# Antibody Fv edits against a bacterial Imm33-like domain-containing protein

The starting design is a 238-residue antibody Fv that sits across strands and neighbouring loops of a bacterial Imm33-like domain-containing protein, mostly through its heavy chain. All structures and changes in binding described here are computed, and none is measured.

Target sequence: MNTVTAQIALCQQYGAAYVPSNEQLKVGLSRSVAEGVRPIHGVRYAPEADTTGWYIWAGEFSLADDFFQPVHLAHLTAWAPQVQPYLGLGPGWRFILDPEEDYVDVWFDDSLGVLT

Starting design: VH: QVQLVESGGGVVRPGRSLRLSCAASGFRISYYRTNWVRQAPGKGLEWVAYISIDGNTIYYRDSVKGRFTISRDDSKNTLYLQMNSLRTEDTAVYYCARNDVIIVPGGRASDLITVWGLGTTVTVSS VL: DIVMTQSPLSLSVTPGEPASISCRSSQSLLYKNGLNFLDWYLQKPGHSPQLLIYLASNRASGVPDRFSGSGSGTEYTLKISRVEAEDVGVYYCMQNLQFPLTFGQGTKLEIK

Folding the sequences together gives this model.
């Protein structure tokens, strides 16, 4: 239905608390997402310095200094609307999406060290 | 739930070939960078080979280059190591290993080995 | 190739006492982004290796806080503040800066 309702429902599906992503805050986004590369990966850390805590990339990771660009949430959802229902997952949650393969994997990753 | 299980090890004479398989479960092998790492009896860990997500970047340790081939069959969710012209010094337990991207504050990251298989034993003796 | 040198190669520790393992690299592992590409693995007897510490100082999932890593450049240290029986095994440092990836020789930790 609306964005918030979809996010809450998805969190309930995975047994996750709903942690909204403020549209005025930023995500770390790789250019490859905007270029349509798949799969799309997402990882959420604790929000800091006016970020949502989300880092989103597609395909190969790179150590390039500009690999993650700070962008407003709206740009992510314009380029990859498929991620929008997952953006209510809290810190420590991860996903991999490949819409063309009808693939979804969502999990809590306690290795991130931010979650106690 | 995330698991890697190697198979195809055995006892062979020098100069022969073996093909190792690494069956992945709980994730798609094609979404991750993967490696083979070996351990000779009573010895330390030794990296052998690497393949990128798109399969276009492959590295080998010098001592196996030209003899070993890493490959992946995405439809079977399986990583392979084809080992030709085997030598006694190739005797080891062979592990497949999966990388993952870990991000630290400030958007800096590393792609490192986070998951190891159970291992399969290769013995090359005359 | 980057050579990784561990010391000691073996240590025997009374339970409850600290342990310290050093790892030296032949080249700096400090990347231009400020990260040190040095990871630590533990191989318990009869098991596959498992990640302990990544990027010199970060504990992996499920690793107790008695484990800590430090260092930069060419010198790195793994410390166990109070050794427990479950800590027995062989500890490896590995550089993840460039191919070929290379491990230290390993440090076998035993209980006295």
């Amino acid at each position: 239905m609306n964005t918030v309702t979809a996010q809450i429902a998805l969190c309930q599906q995975y047994g996750a608390a709903y942690v909204p992503s403020n549209e005025q805050l930023k995500v770390g986004l790789s250019r490859s997402v905007a270029e349509g590369v798949r799969p799309i990966h997402g990882v959420r850390y604790a929000p800091e310095a006016d970020t949502t805590g989300w880092y989103i990339w597609a395909g190969e990771f790179s150590l390039a200094d500009d690999f993650f660009q700070p962008v407003h949430l709206a740009h992510l959802t314009a380029w990859a609307p498929q991620v929008q229902p997952y953006l209510g997952l809290g810190p420590g949650w991860r996903f991999i999406l490949d819409p063309e393969e009808d693939y979804v994997d969502v999990w809590f990753d306690d290795s991130l060290g931010v979650l106690t | 739930q995330v698991q890697l299980v190697e198979s195809g090890g055995g006892v062979v004479r020098p100069g022969r070939s073996l093909r190792l398989s690494c069956a992945a479960s709980g994730f798609r092998i094609s979404y991750y960078r993967t490696n083979w790492v070996r351990q000779a009896p009573g010895k330390g860990l030794e990296w052998v080979a690497y393949i990128s997500i798109d399969g276009n970047t492959i590295y080998y340790r010098d001592s196996v280059k030209g003899r070993f081939t890493i490959s992946r069959d995405d439809s079977k969710n399986t990583l392979y190591l084809q080992m030709n012209s085997l030598r006694t010094e190739d005797t080891a337990v062979y592990y497949c290993a999966r990388n993952d991207v870990i991000i630290v504050p400030g958007g800096r990251a590393s792609d490192l080995i986070t998951v190891w298989g159970l291992g399969t034993t290769v013995t090359v003796s005359s | 190739d980057i050579v990784m040198t561990q010391s000691p190669l073996s240590l025997s520790v009374t339970p409850g006492e600290p342990a310290s393992i050093s790892c030296r690299s032949s080249q700096s592992l400090l990347y231009k982004n400020g990260l040190n590409f040095l990871d630590w693995y533990l191989q318990k007897p009869g098991h596959s290796p498992q990640l302990l510490i990544y990027l010199a100082s970060n504990r992996a999932s499920g690793v107790p806080d008695r484990f800590s890593g430090s260092g930069s450049g060419t010198e790195y240290t793994l410390k166990i503040s109070r050794v427990e029986a479950e800590d027995v095994g062989v500890y490896y440092c590995m550089q993840n800066l460039q191919f070929p990836l290379t491990f230290g020789q390993g440090t076998k930790l035993e209980i006295k």

HC and LC mark the binder's heavy and light chains, each numbered sequentially. In CDR-H1, HC Arg28 and HC Arg33 form salt bridges with target Glu101 and Glu60 respectively, and HC Tyr31 lies against the strands. CDR-H3 sets HC Val101 and HC Ile103 into an aromatic patch around target Trp57. The light chain touches target Leu63 and Asp110. Each mutant is made from, and compared with, the current lead, which at first is this design.

1. Introducing the edit HC Arg33 to Tyr sharply lowers predicted affinity for the target. The arginine forms a salt bridge with target Glu60 and a hydrogen bond to the backbone of target Phe61, while the tyrosine cannot be placed reliably. A neutral ring cannot pair with the glutamate's charge, which is a likely reason for the loss. The arginine stays.

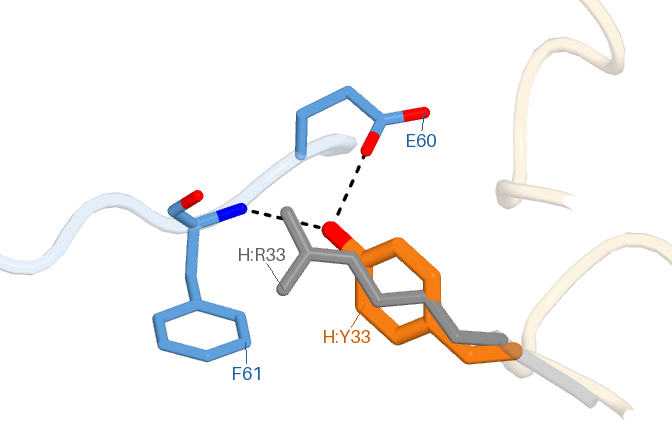
HC Arg33 to Tyr beside target Glu60 and Phe61, with the old side chain in gray, the new one in orange and the target's residues in blue. These views use one predicted model apiece and draw its polar contacts as dashes; the text goes by what most predictions agree on, which may be fewer bonds.

2. HC Gly106 to Thr, compared with the current lead, is predicted to leave affinity about the same. This CDR-H3 glycine only grazes target Tyr55, and the threonine does no more. There seems to be room for a small branched side chain but little for it to engage, and the edit is not kept.

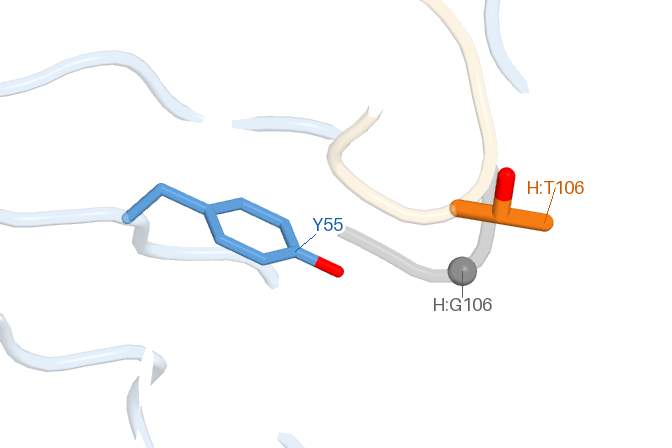
HC Gly106 to Thr, shown with target Tyr55.

3. HC Gly106 to Asp: no real change in predicted binding. The aspartate also stays at the fringe of target Tyr55, while neighbouring HC Gly107 loses its backbone hydrogen bond to that tyrosine. Together, the added charge and the lost bond appear to cost little. The current lead is unchanged.

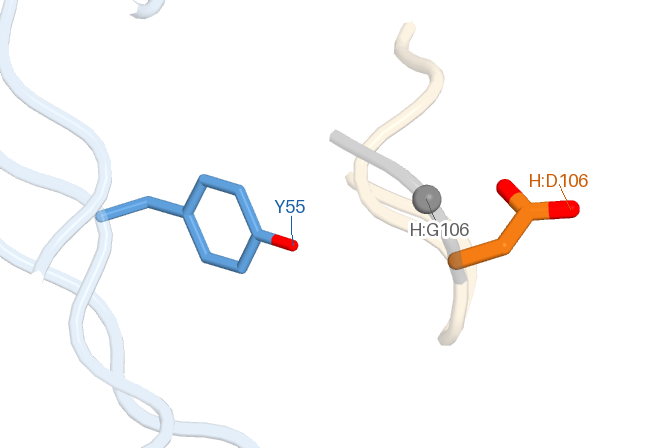
HC Gly106 to Asp, shown with target Tyr55.

4. The modelled grip of the HC Tyr31 to Asn mutant on the target loosens greatly. The tyrosine rests against target Pro39, Ile96, Asp98 and Tyr103 and hydrogen-bonds to that aspartate. No dependable placement emerges for the asparagine. It can form hydrogen bonds, but is probably too short to cover the surface the ring does, and the edit is dropped.

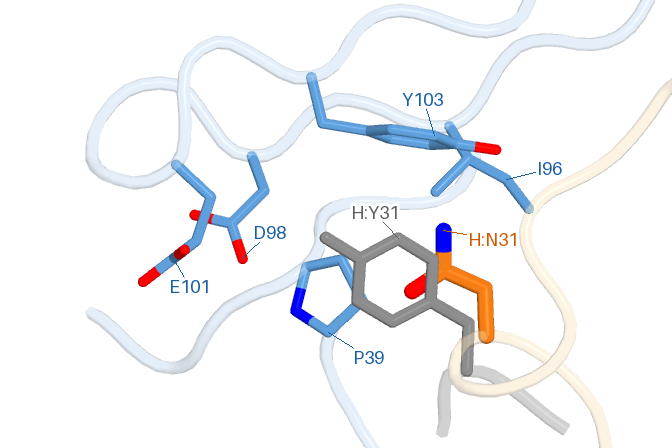
HC Tyr31 to Asn among target Pro39, Ile96, Asp98, Glu101 and Tyr103.

5. Introducing the edit HC Ala109 to Gly raises predicted affinity. The alanine in CDR-H3 presses against target Phe61, whereas the glycine only skims target Phe61 and Leu63. With the methyl group gone, HC Ile103 gains contact with that phenylalanine, although HC Asp111 also comes near the like charge of target Glu60. Glycine's small size or backbone freedom may let the loop settle more closely on the aromatic patch. This mutant becomes the current lead.

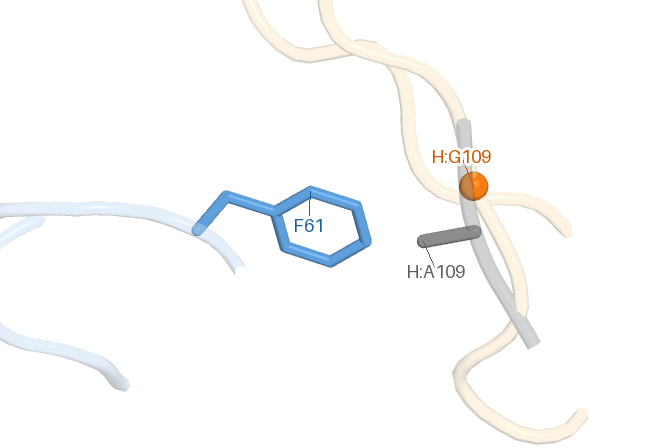
HC Ala109 to Gly next to target Phe61.

6. HC Ile102 to Lys, compared with the current lead, is predicted to enhance affinity. The isoleucine has no lasting contact with the target, but the lysine forms a salt bridge with target Asp109 and a hydrogen bond with target Ser111. A long side chain ending in an amine suits this polar spot, apparently enough to outweigh the positive charge of target Arg94 nearby. Among the shifts elsewhere, HC Val104 gains a backbone hydrogen bond to target Tyr45, and HC Tyr31 loses contact with target Ile96. The edit is carried forward.

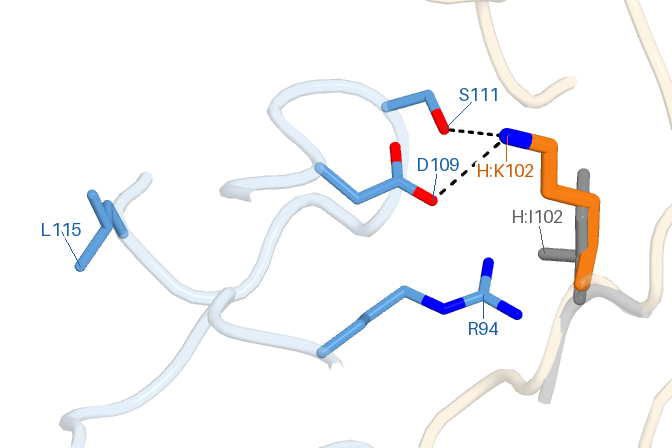
HC Ile102 to Lys with target Arg94, Asp109, Ser111 and Leu115.

7. LC Ala60 to Gly: a better predicted binder. Both residues make only faint contact with target Ser111, so this CDR-L2 position does not itself explain the gain. Nearby, LC Gly62 gains a backbone hydrogen bond to target Asp110, suggesting that a more flexible backbone adapts better to the target's helix. HC Tyr31 also regains target Ile96, while HC Val104 gives up its bond to target Tyr45. The edit joins the current lead.

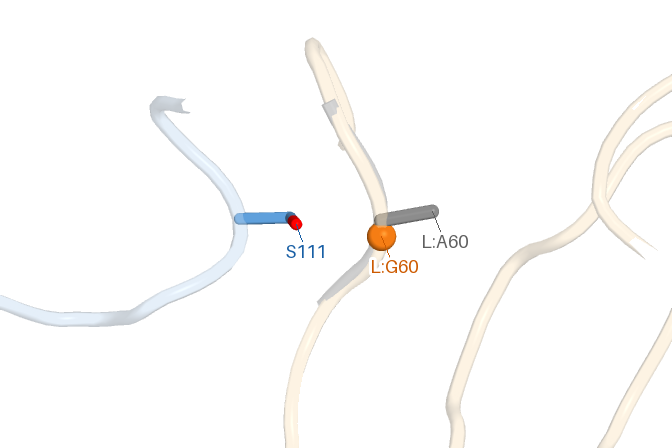
LC Ala60 to Gly near target Ser111.

8. The computed grip of the HC Phe27 to Asp mutant neither tightens nor loosens appreciably. Old and new side chains alike merely brush target Tyr103. Trading an aromatic ring for a small acid is a drastic change in chemistry, so this CDR-H1 position probably contributes little to the interface. The phenylalanine is retained.

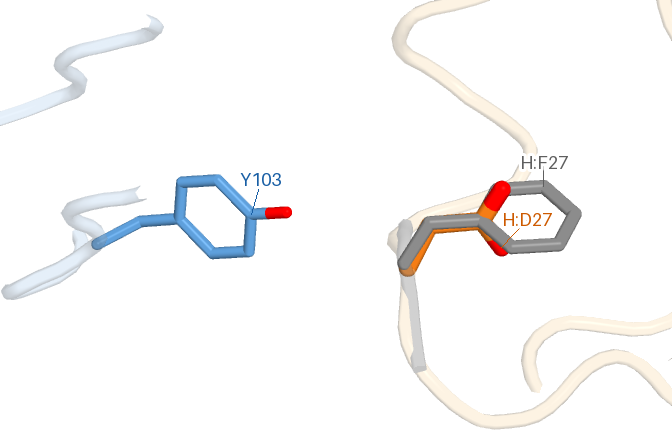
HC Phe27 to Asp near target Tyr103.

9. Introducing the edit HC Tyr31 to Leu lowers expected affinity. Leucine still lies against target Pro39 and Tyr103, but loses the contacts with target Ile96 and Asp98, including the hydrogen bond. Taken with the asparagine mutant, this suggests that neither hydrophobic bulk nor a polar group is enough alone. The current lead keeps its tyrosine.

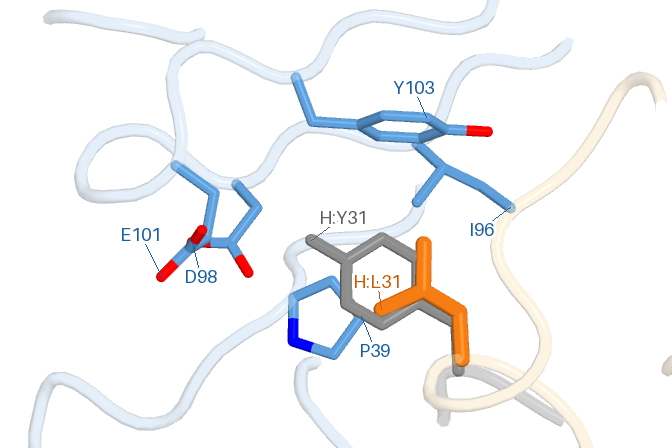
HC Tyr31 to Leu among target Pro39, Ile96, Asp98, Glu101 and Tyr103.

10. HC Ser110 to Phe, compared with the current lead, is predicted to reduce affinity. The serine scarcely reaches target Phe61, while the phenylalanine settles against target Leu63, and HC Asp111 is no longer close to target Glu60. Both changes look favourable, so the contacts do not account for the result. The serine stays.

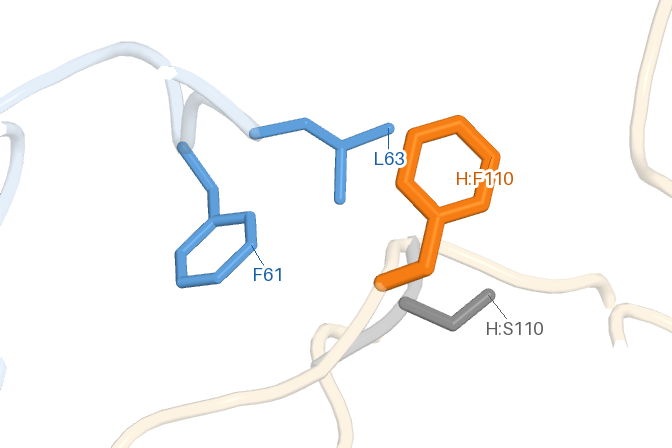
HC Ser110 to Phe with target Phe61 and Leu63.

11. LC Tyr31 to Phe: essentially no change in predicted binding. Either ring rests on target Leu63 from CDR-L1. Since the edit removes only the hydroxyl, the ring appears to supply what matters against this hydrophobic side chain. The edit is not adopted.

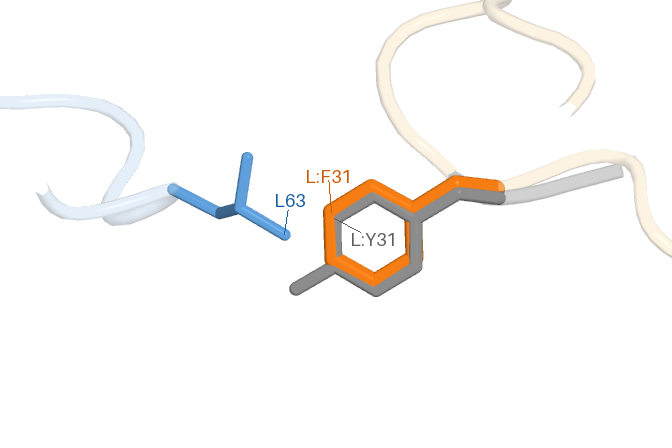
LC Tyr31 to Phe beside target Leu63.

12. The modelled grip of the HC Ile53 to Arg mutant stays much the same. In CDR-H2, the isoleucine contacts target Glu60 and makes a backbone hydrogen bond to it. The arginine instead forms a salt bridge with that glutamate, lies along target Gly59 and Glu60, and hydrogen-bonds to the backbone of target Arg38. These gains may be offset by the lost backbone bond and the cost of ordering a long, charged side chain. The isoleucine remains.

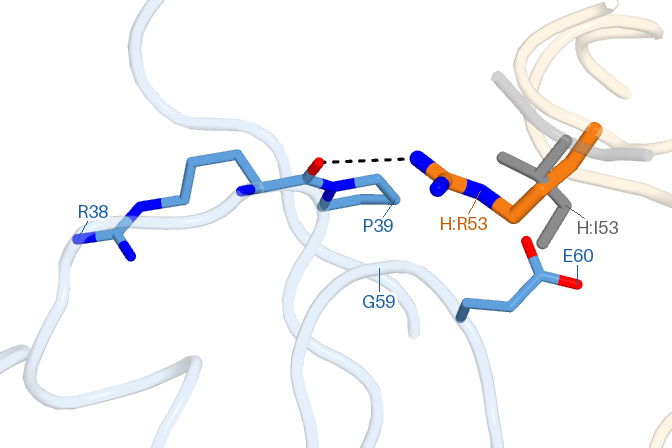
HC Ile53 to Arg with target Arg38, Pro39, Gly59 and Glu60.

13. Introducing the edit HC Gly109 to Ser lowers predicted affinity. Serine sits against target Phe61 as the original alanine does, and HC Ile103 loses contact with target Phe61 and Phe68. HC Asp54 gains a backbone hydrogen bond to target Glu60 and HC Asp111 no longer crowds that charge, but this evidently does not compensate. Alanine and serine together suggest that even a small side chain here competes with HC Ile103 for the aromatic patch. The glycine is kept.

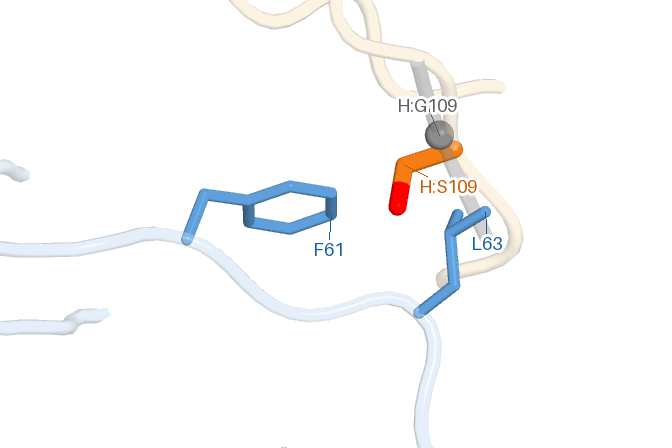
HC Gly109 to Ser with target Phe61 and Leu63.

14. HC Gly107 to Trp, compared with the current lead, is predicted to reduce affinity. The glycine makes a backbone hydrogen bond to target Tyr55. Tryptophan loses it and spreads over target Val27, Gly28, Thr51, Tyr55, Phe68 and Pro70. The same bond disappears without a clear penalty in mutant 3, so strain from fitting a bulky residue into the loop may be the better explanation. The edit is dropped.

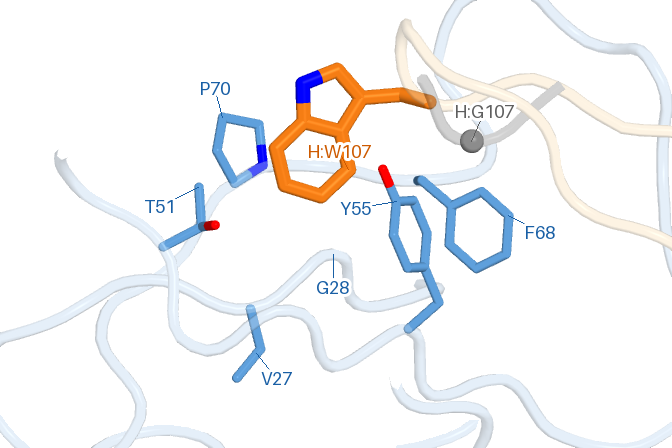
HC Gly107 to Trp with target Val27, Gly28, Thr51, Tyr55, Phe68 and Pro70.

15. HC Tyr31 to His: about the same predicted binding. Histidine gives up target Ile96 but keeps target Pro39, Asp98 and Tyr103, along with the hydrogen bond to the aspartate. Unlike asparagine and leucine, it shares tyrosine's combination of a flat ring and a hydrogen-bond donor, which is probably what this site needs. The current lead stays as it is.

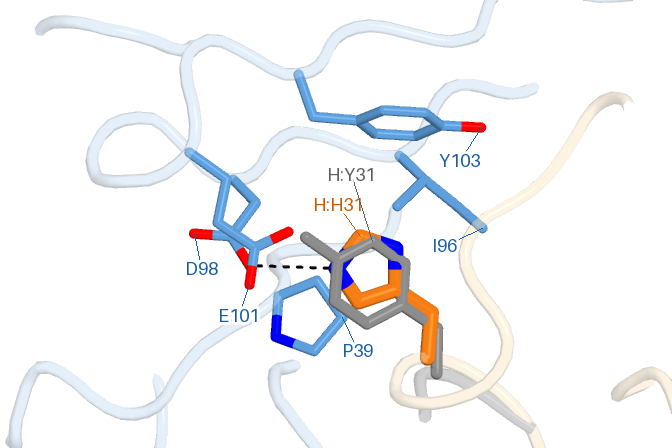
HC Tyr31 to His among target Pro39, Ile96, Asp98, Glu101 and Tyr103.

16. The predicted grip of the HC Val101 to Glu mutant loosens greatly. Like the valine, the glutamate lies against target Trp57 and Phe61 and makes a backbone hydrogen bond to target Arg94. The shifts around target Glu60 look helpful, with a backbone bond gained from HC Asp54 and the like charge of HC Asp111 no longer close. The contacts alone thus do not explain the loss, and a plausible cause is the cost of stripping water from a carboxylate among aromatic rings. The valine is retained.

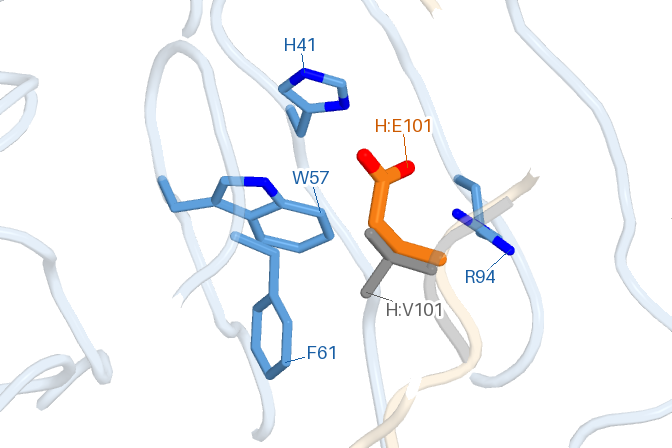
HC Val101 to Glu with target His41, Trp57, Phe61 and Arg94.

The best design overall is mutant 7, which combines HC Ala109 to Gly, HC Ile102 to Lys and LC Ala60 to Gly. It is predicted to bind far better than the starting design, and its interface is modelled with confidence.

Final design: VH: QVQLVESGGGVVRPGRSLRLSCAASGFRISYYRTNWVRQAPGKGLEWVAYISIDGNTIYYRDSVKGRFTISRDDSKNTLYLQMNSLRTEDTAVYYCARNDVKIVPGGRGSDLITVWGLGTTVTVSS VL: DIVMTQSPLSLSVTPGEPASISCRSSQSLLYKNGLNFLDWYLQKPGHSPQLLIYLASNRGSGVPDRFSGSGSGTEYTLKISRVEAEDVGVYYCMQNLQFPLTFGQGTKLEIK

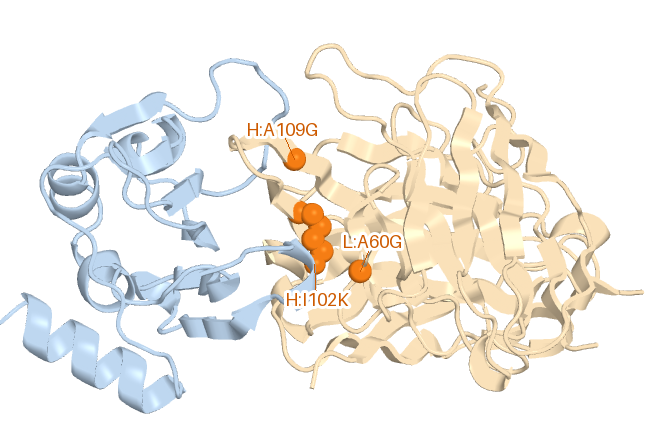
The whole final complex, with the target in pale blue, the binder in pale orange and the side chains that differ from the start as orange spheres.

Against this target, the predictions favour a hydrophobic centre, with HC Val101 and HC Ile103 on the aromatic patch formed by target Tyr45, Trp57, Phe61 and Phe68. Around it they favour positive side chains at HC 33 and HC 102, facing target Glu60 and Asp109, and a ring at HC 31 that can hydrogen-bond to target Asp98. Either tyrosine or phenylalanine serves at LC 31 against target Leu63. Glycine is preferred at HC 107, HC 109 and LC 60, probably because it lets the loops fit closely.

The predictions argue against an acid at HC 101, the loss of the charge at HC 33 or the ring at HC 31, and large aromatics at HC 107 or HC 110, even where these add contact. They are largely indifferent to the edits tried at HC 27, HC 53 and HC 106.